Engineer: A binder has to cover a protein's oily patches while compensating any polar groups it cuts off from water. How does that play out on MOB kinase activator 2-like, where the site mixes hydrophobic, polar and charged side chains?

The target is: MTQRFTSGSWTSGSKTKPNGKKPQAEEKKHYLDPEYTKVRVVDFDLKELVVLPREIDLNEWLASNTTTFFNLINLQYSTVSEFCTGDTCQAMTAYNTIFPWQDEKGKKTKCTAPQYVDFVMSLVQKLVTDEEIFPTKYGKEFPNSFESLVKKICRYLFHVLAHIYWAHFKETVALDLHGHLNTLYAHFIVFVREFNLVESKETCIMDDLAEVLCTPLPSAQNHVTER

The starting minibinder, 87 residues with two helices joined by a loop, is: MKKKKKKKKKKILKKLIKELKKLYKVNKATLEFYSTLADPDSDDDDDGGFSDTVKEYIQKVIKKFNDWIDEFFDFLLEVIEERLEKE

Backbone model:
């Protein structure tokens, strides 16, 4: 249904609605249905993918992974962006949380979800392509505030992922992209937890999903004999 | 002497190379999948079709990310392989 009028059309069609209930929070969490949470495109040990290798500079590792997650999250959102409109997503939300946009002056502004995502993707694209902030040349120094900047980026990227699950998971399933989304989120959340990039009080709205996705499937888990 | 520590470090670096190559392969496969979904020549008469604007944007992101991931992955592997050879 592309119509979003609520006053006139709803009264005329209320007689034949197939449900007789308001959605409950647990019923709206379709992304927790085991049919979907069992779907992943890779069976990697996510912890080994994110831990800092002893021979690699921390800022190089953070820069690489942050840029990777930015591009993958941008791609994933783009696949559902036509369903994310100012009418359907009047605020940037996930579950019971509204994420306000904070401009460079610190002023918090309520904006639609597509506006919020555009602000995030434009900001991050500018940052990751700036050679003074994200150097690509061998041996060039990162700014002193780089870790703080990575935390800011990851916080915004988490908001986008949470919104996709909350508002656009059905469309993601229809596109057969929920396995990619699950793998991306699991990888991202293990990464941000490894380096304390986003506070747990901010990610806890998705802890139920994180627990399911970050737990190895039982048959794959029984490979190790030295427990 | 520190021969056991050096050999253990070498084994860790070889494992890291293997895992980074798996990650690279997965990321490239994911990009190829998105490229297929956003093919400008694709038929968009089904319910999964994207608008021409979205297809163009996805292809632009894929191109930038492809160039970045190839350059950065080569950088990481070069650094790790140099460490492995010097050990």
């Amino acid at each position: 249904m592309t119509q979003r009028f609520t006053s006139g059309s709803w009264t005329s069609g209320s007689k034949t609605k197939p449900n007789g209930k308001k959605p409950q929070a647990e019923e709206k969490k379709h992304y927790l249905d085991p049919e979907y949470t069992k779907v992943r495109v890779v069976d990697f040990d996510l912890k080994e993918l994110v831990v800092l290798p002893r021979e690699i500079d921390l800022n190089e590792w953070l820069a690489s992974n942050t840029t990777t997650f930015f591009n993958l999250i941008n791609l994933q959102y783009s696949t559902v962006s036509e369903f994310c409109t100012g009418d359907t997503c009047q605020a940037m939300t996930a579950y019971n949380t509204i994420f306000p946009w904070q401009d460079e002056k610190g002023k918090k502004t309520k904006c639609t979800a597509p506006q919020y995502v555009d602000f995030v993707m434009s900001l991050v694209q500018k940052l990751v392509t700036d050679e003074e902030i994200f150097p690509t040349k061998y041996g060039k120094e990162f700014p002193n505030s780089f870790e703080s900047l990575v935390k800011k980026i990851c916080r915004y990227l988490f908001h986008v992922l949470a919104h996709i699950y909350w508002a656009h998971f059905k469309e993601t399933v229809a596109l057969d992209l929920h396995g990619h989304l699950n793998t991306l989120y699991a990888h991202f959340i293990v990464f941000v937890r490894e380096f304390n990039l986003v506070e747990s009080k901010e990610t806890c709205i998705m802890d139920d999903l994180a627990e399911v996705l970050c737990t190895p499937l039982p048959s794959a888990q029984n490979h190790v004999t030295e427990r | 002497m520190k021969k056991k520590k050096k050999k253990k470090k070498k084994k860790i670096l070889k494992k890291l190379i293997k895992e980074l190559k798996k990650l690279y392969k997965v990321n490239k496969a994911t990009l190829e999948f998105y490229s297929t979904l956003a093919d400008p020549d694709s038929d968009d008469d089904d319910d999964g079709g994207f608008s021409d604007t979205v297809k163009e944007y996805i292809q632009k992101v894929i191109k930038k990310f492809n160039d970045w991931i190839d350059e950065f992955f080569d950088f990481l592997l070069e650094v790790i392989e140099e460490r492995l050879e010097k050990e």

Analyst: All the structures and binding effects here are computed rather than measured, and may be mistaken. Each mutant is built on the best design so far, the reference, and compared with it.

Engineer: What does L16->D do in the binder's first helix?

Analyst: Computed binding goes down. L16 rests against target P53, whereas the mutant has no reliable placement. A likely cost is trading a hydrophobic partner for the proline ring for a short, charged side chain.

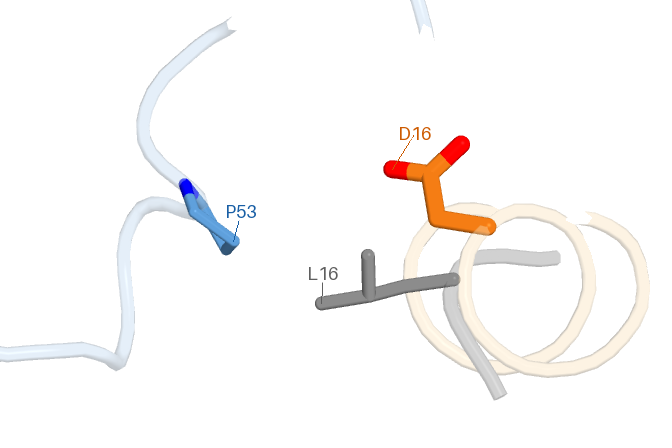
L16->D near target P53, overlaid on the reference pose, with the old side chain gray, the new one orange and the target blue. Dashes in these pictures mark polar contacts in a single prediction; the description keeps to bonds found in a majority of the models.

Engineer: And N27->S/Y57->L/F72->H?

Analyst: It ranks worse. In the reference, N27 on the first helix grazes target T68 and L72. On the second, Y57 lies against target N74 and S78, hydrogen bonding to N74, and F72 meets target S64. The new contacts are uncertain. Leucine cannot make tyrosine's hydrogen bond, but any of the replacements could contribute.

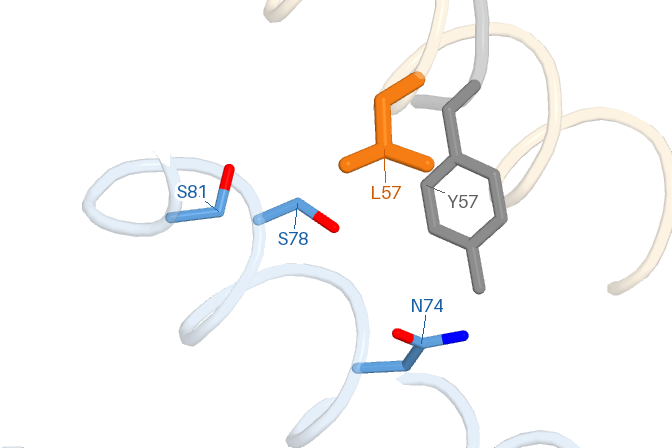
Y57->L beside target N74, S78 and S81.

Engineer: How about K9->L/L37->Q/F65->D?

Analyst: That is expected to hurt. K9 forms a salt bridge with target E55, L37 touches target L177, and F65 covers target T68, N71 and L72. The mutant's pose is unresolved, but losing both a charge pair and hydrophobic cover plausibly explains the drop.

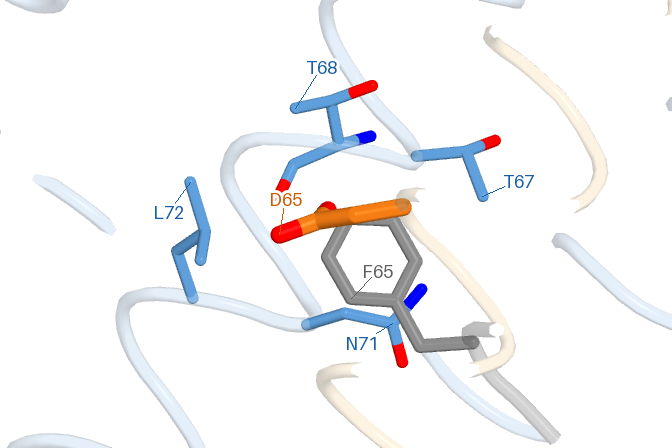
F65->D on the reference pose, with target T67, T68, N71 and L72.

Engineer: What happens with L23->I/F33->S/F65->Y?

Analyst: Predicted affinity is far lower, with no dependable pose. On the first helix, L23 contacts target L49 and H187, and F33 contacts target L177 and H180. Serine removes a ring, isoleucine shifts a branch, and tyrosine adds a hydroxyl that needs a partner. Their effects cannot be separated.

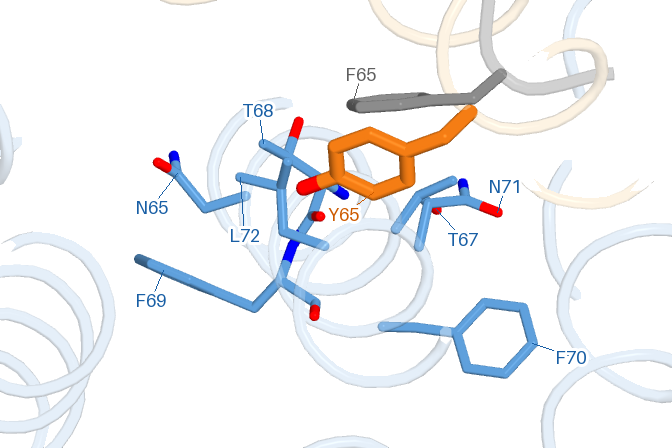
F65->Y on the reference pose, among target residues including T68, N71 and L72.

Engineer: What about F72->L alone?

Analyst: It ranks far worse. The reference ring sits against target S64, and the mutant cannot be placed with confidence. Leucine may fit that spot poorly while offering the serine no hydrogen bond, though this hardly explains so large a loss.

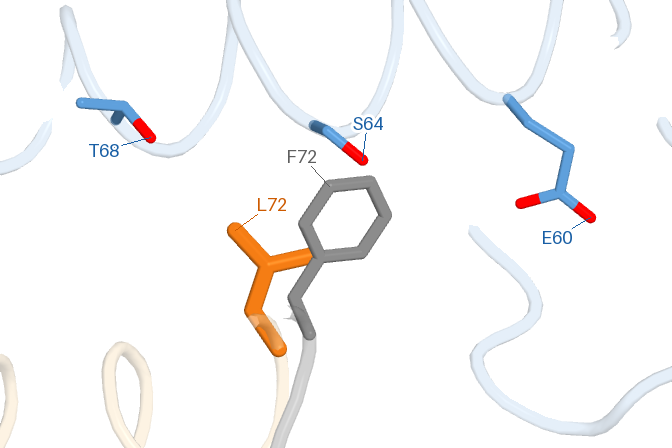
F72->L with target E60, S64 and T68.

Engineer: And F50->Y/F72->M/R83->Q?

Analyst: Computed binding falls sharply. F50, in the binder's loop, nestles against target T79 and L175, while R83, late in the second helix, lies along target E55. The mutant adds a hydroxyl, drops a positive charge and loses the ring beside target S64. With its pose uncertain, no culprit stands out.

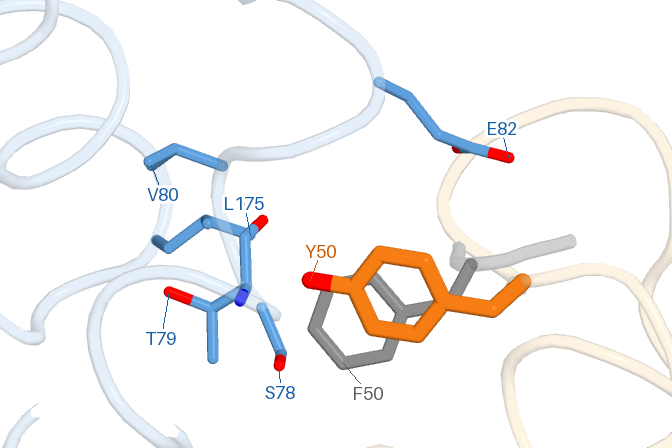
F50->Y on the reference pose, with target residues including T79, E82 and L175.

Engineer: How does N27->H/V54->L/R83->T fare?

Analyst: It is far inferior by the score, and its contacts are unclear. V54, early in the second helix, touches target E82. Leucine might crowd that spot, although histidine near target T68 or the loss of arginine beside target E55 could also matter.

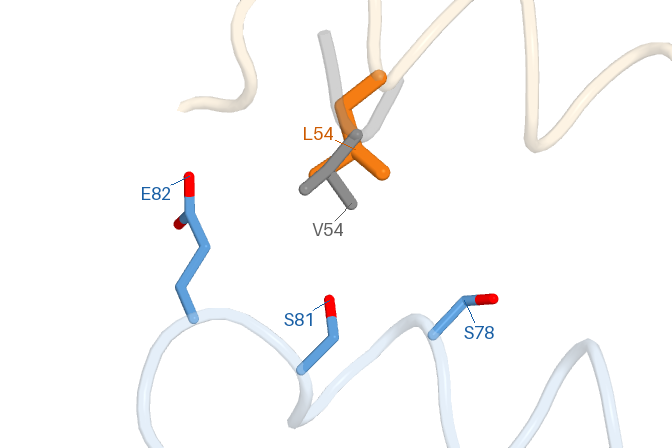
V54->L on the reference pose, near target S78, S81 and E82.

Engineer: What does V54->M do by itself?

Analyst: It is expected to hurt badly. No convincing arrangement replaces valine's contact with target E82. Both longer side chains tried here accompany large losses, suggesting limited room, though only methionine is tested alone.

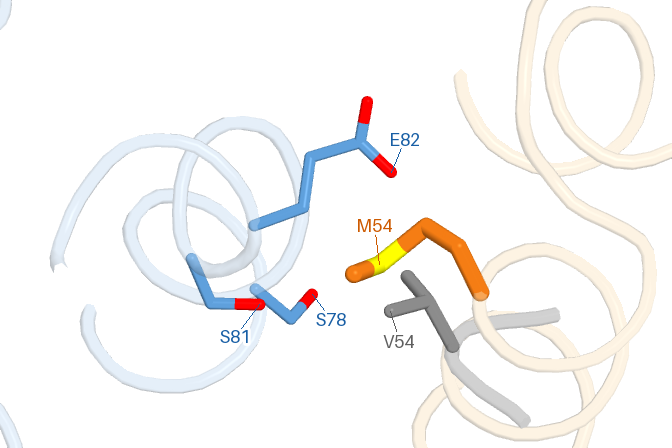
V54->M beside target S78, S81 and E82.

Engineer: And K9->L/G48->A/L84->I?

Analyst: Predicted affinity is much lower, and the mutant finds no clear pose. Neither G48 in the loop nor L84 in the second helix steadily touches the target. Losing K9's salt bridge to target E55 is one candidate cause, but altered loop flexibility or helix stability is also possible.

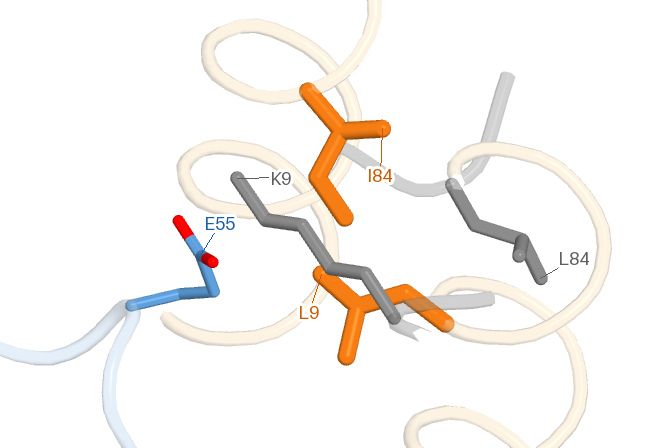
K9->L and L84->I on the reference pose, with target E55.

Engineer: What about I58->Y, in the second helix?

Analyst: That mutant ranks much worse. I58 fits against target S78, and the tyrosine's placement is uncertain. Its larger ring may be too bulky to let the helix lie close.

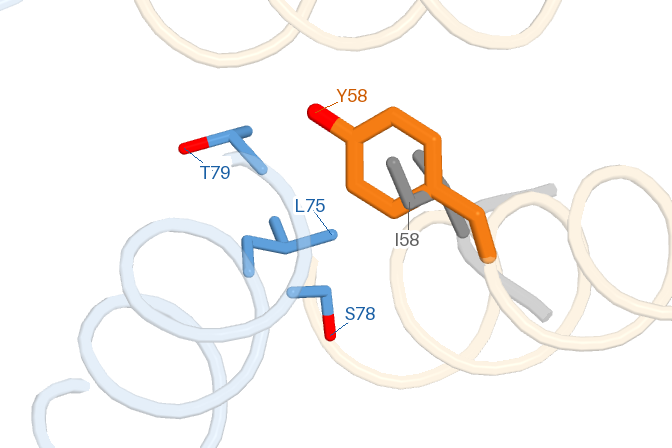
I58->Y on the reference pose, near target L75, S78 and T79.

Engineer: And Y34->F, in the first helix?

Analyst: Computed binding goes up, and this becomes the reference. Y34 contacts target L75, T79 and L177 and hydrogen bonds to Q76. Phenylalanine keeps the packing without the bond. Perhaps that bond does not repay the cost of stripping water from the hydroxyl in these oily surroundings.

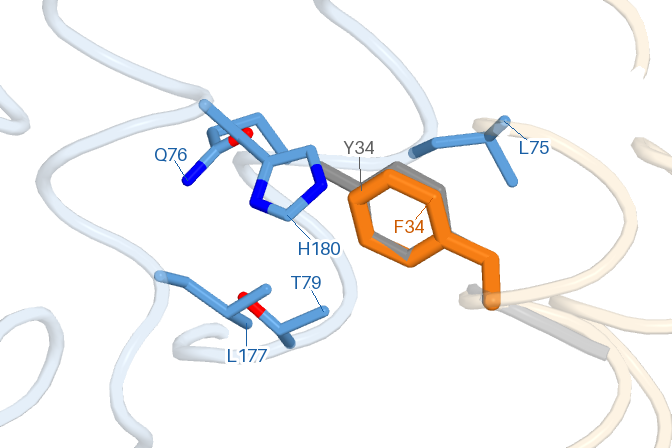
Y34->F with target L75, Q76, T79, L177 and H180.

Engineer: From there, what does L16->I/L23->D/F34->N do?

Analyst: It is expected to hurt greatly, and no trustworthy pose emerges. Aspartate brings charge to where L23 meets target L49 and H187, and asparagine removes the ring from target L75, T79 and L177. Lost hydrophobic packing seems likely, with isoleucine's effect beside target P53 unknown.

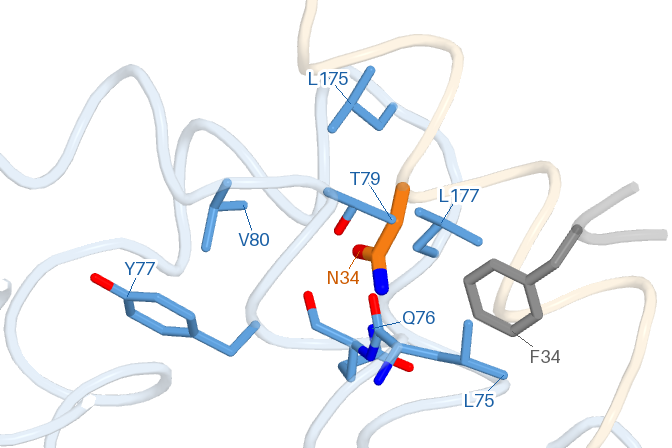
F34->N on the reference pose, with target residues including L75, T79 and L177.

Engineer: How about F50->A?

Analyst: Computed binding drops steeply. The mutant's position is ill defined, but a methyl group presumably cannot span target T79 and L175 as the ring does. The loop appears to supply an anchor.

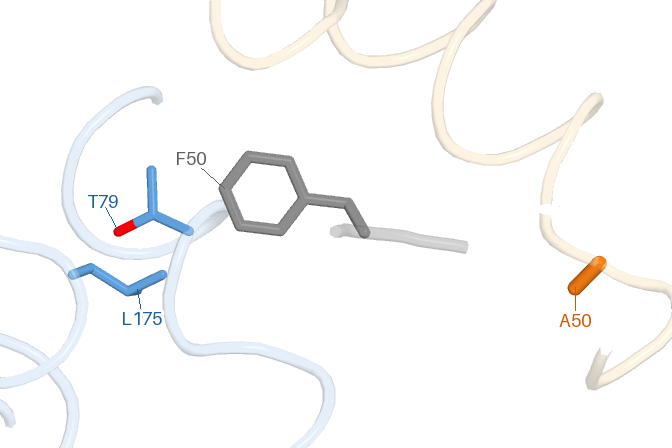
F50->A on the reference pose, beside target T79 and L175.

Engineer: What happens with I12->L/L16->D/F72->D?

Analyst: It is far superior by the score and becomes the reference, keeping F34. I12 has no steady contact, but L12 leans on target R54. D16 still touches target P53 and adds a salt bridge to R54 and a hydrogen bond to its backbone. F72 has no steady contact in the Y34->F design, whereas D72 hydrogen bonds to target S64.

Elsewhere, binder F75 gains target K137 and V79 gains target E55, while L23 loses target L49 and F34 loses target L177.

Engineer: Yet L16->D alone ranks worse.

Analyst: It does in the starting design, so context seems to matter. L12 may hold target R54 where the aspartate can reach it, or D72 may help seat the binder. No mutant isolates the source of the gain.

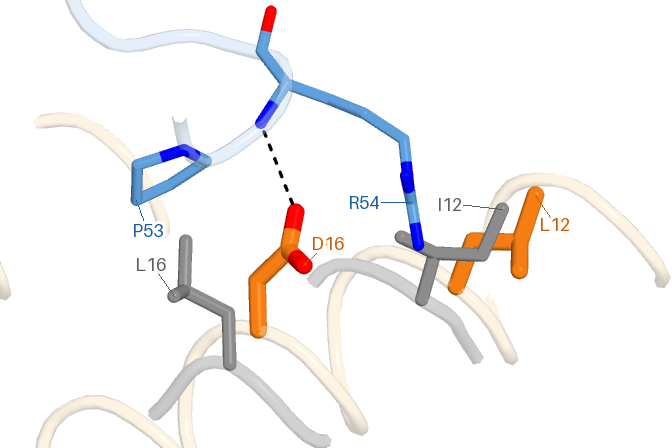
L16->D and I12->L with target P53 and R54.

Engineer: And I80->L, in the second helix?

Analyst: Predicted affinity is essentially unchanged, so the reference stays. I80 touches target I56, while L80 reaches P53 too, and binder D72 gains packing against target S64. Extra contacts need not improve the ranking.

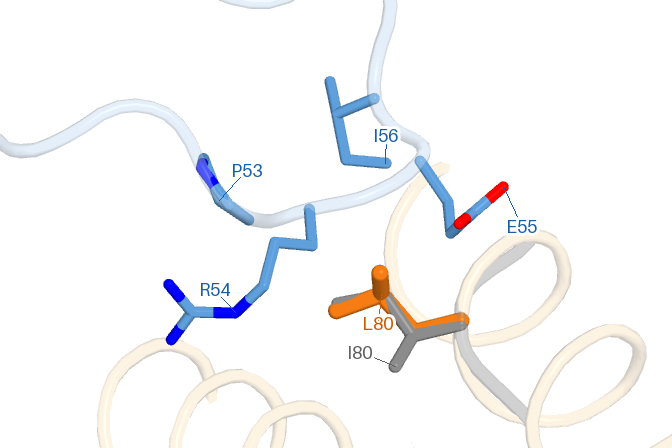
I80->L near target P53, R54, E55 and I56.

Engineer: Which design comes out best overall?

Analyst: The one carrying I12->L/L16->D/Y34->F/F72->D, which ranks far better than the start and has a confidently predicted interface.

Its sequence is: MKKKKKKKKKKLLKKDIKELKKLYKVNKATLEFFSTLADPDSDDDDDGGFSDTVKEYIQKVIKKFNDWIDEDFDFLLEVIEERLEKE

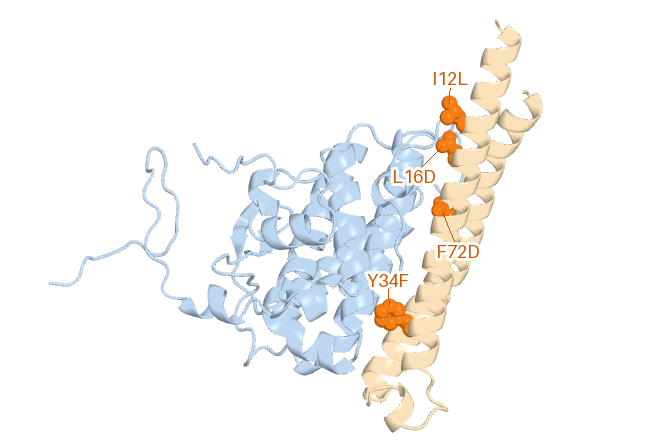
The whole final complex, with the target pale blue, the binder pale orange and side chains that differ from the start as orange spheres.

Engineer: So what does this target want from a binder?

Analyst: The predictions favor phenylalanine at binder position 34, against target L75 and T79, and at 50, against target T79 and L175. They also favor compact, branched V54 and I58 facing target E82 and S78. As a set, they favor L12 and D16 around target R54 with D72 accepting a hydrogen bond from target S64. Binder K9, L23, F33, L37, Y57, F65 and R83 look worth keeping, though that evidence comes only from combined replacements.

They argue against shrinking F50, enlarging V54 or I58, putting leucine at 72, or introducing D16 unaccompanied. Overall, the predictions favor snug nonpolar side chains over the oily patches, and charged ones where a target partner is within reach.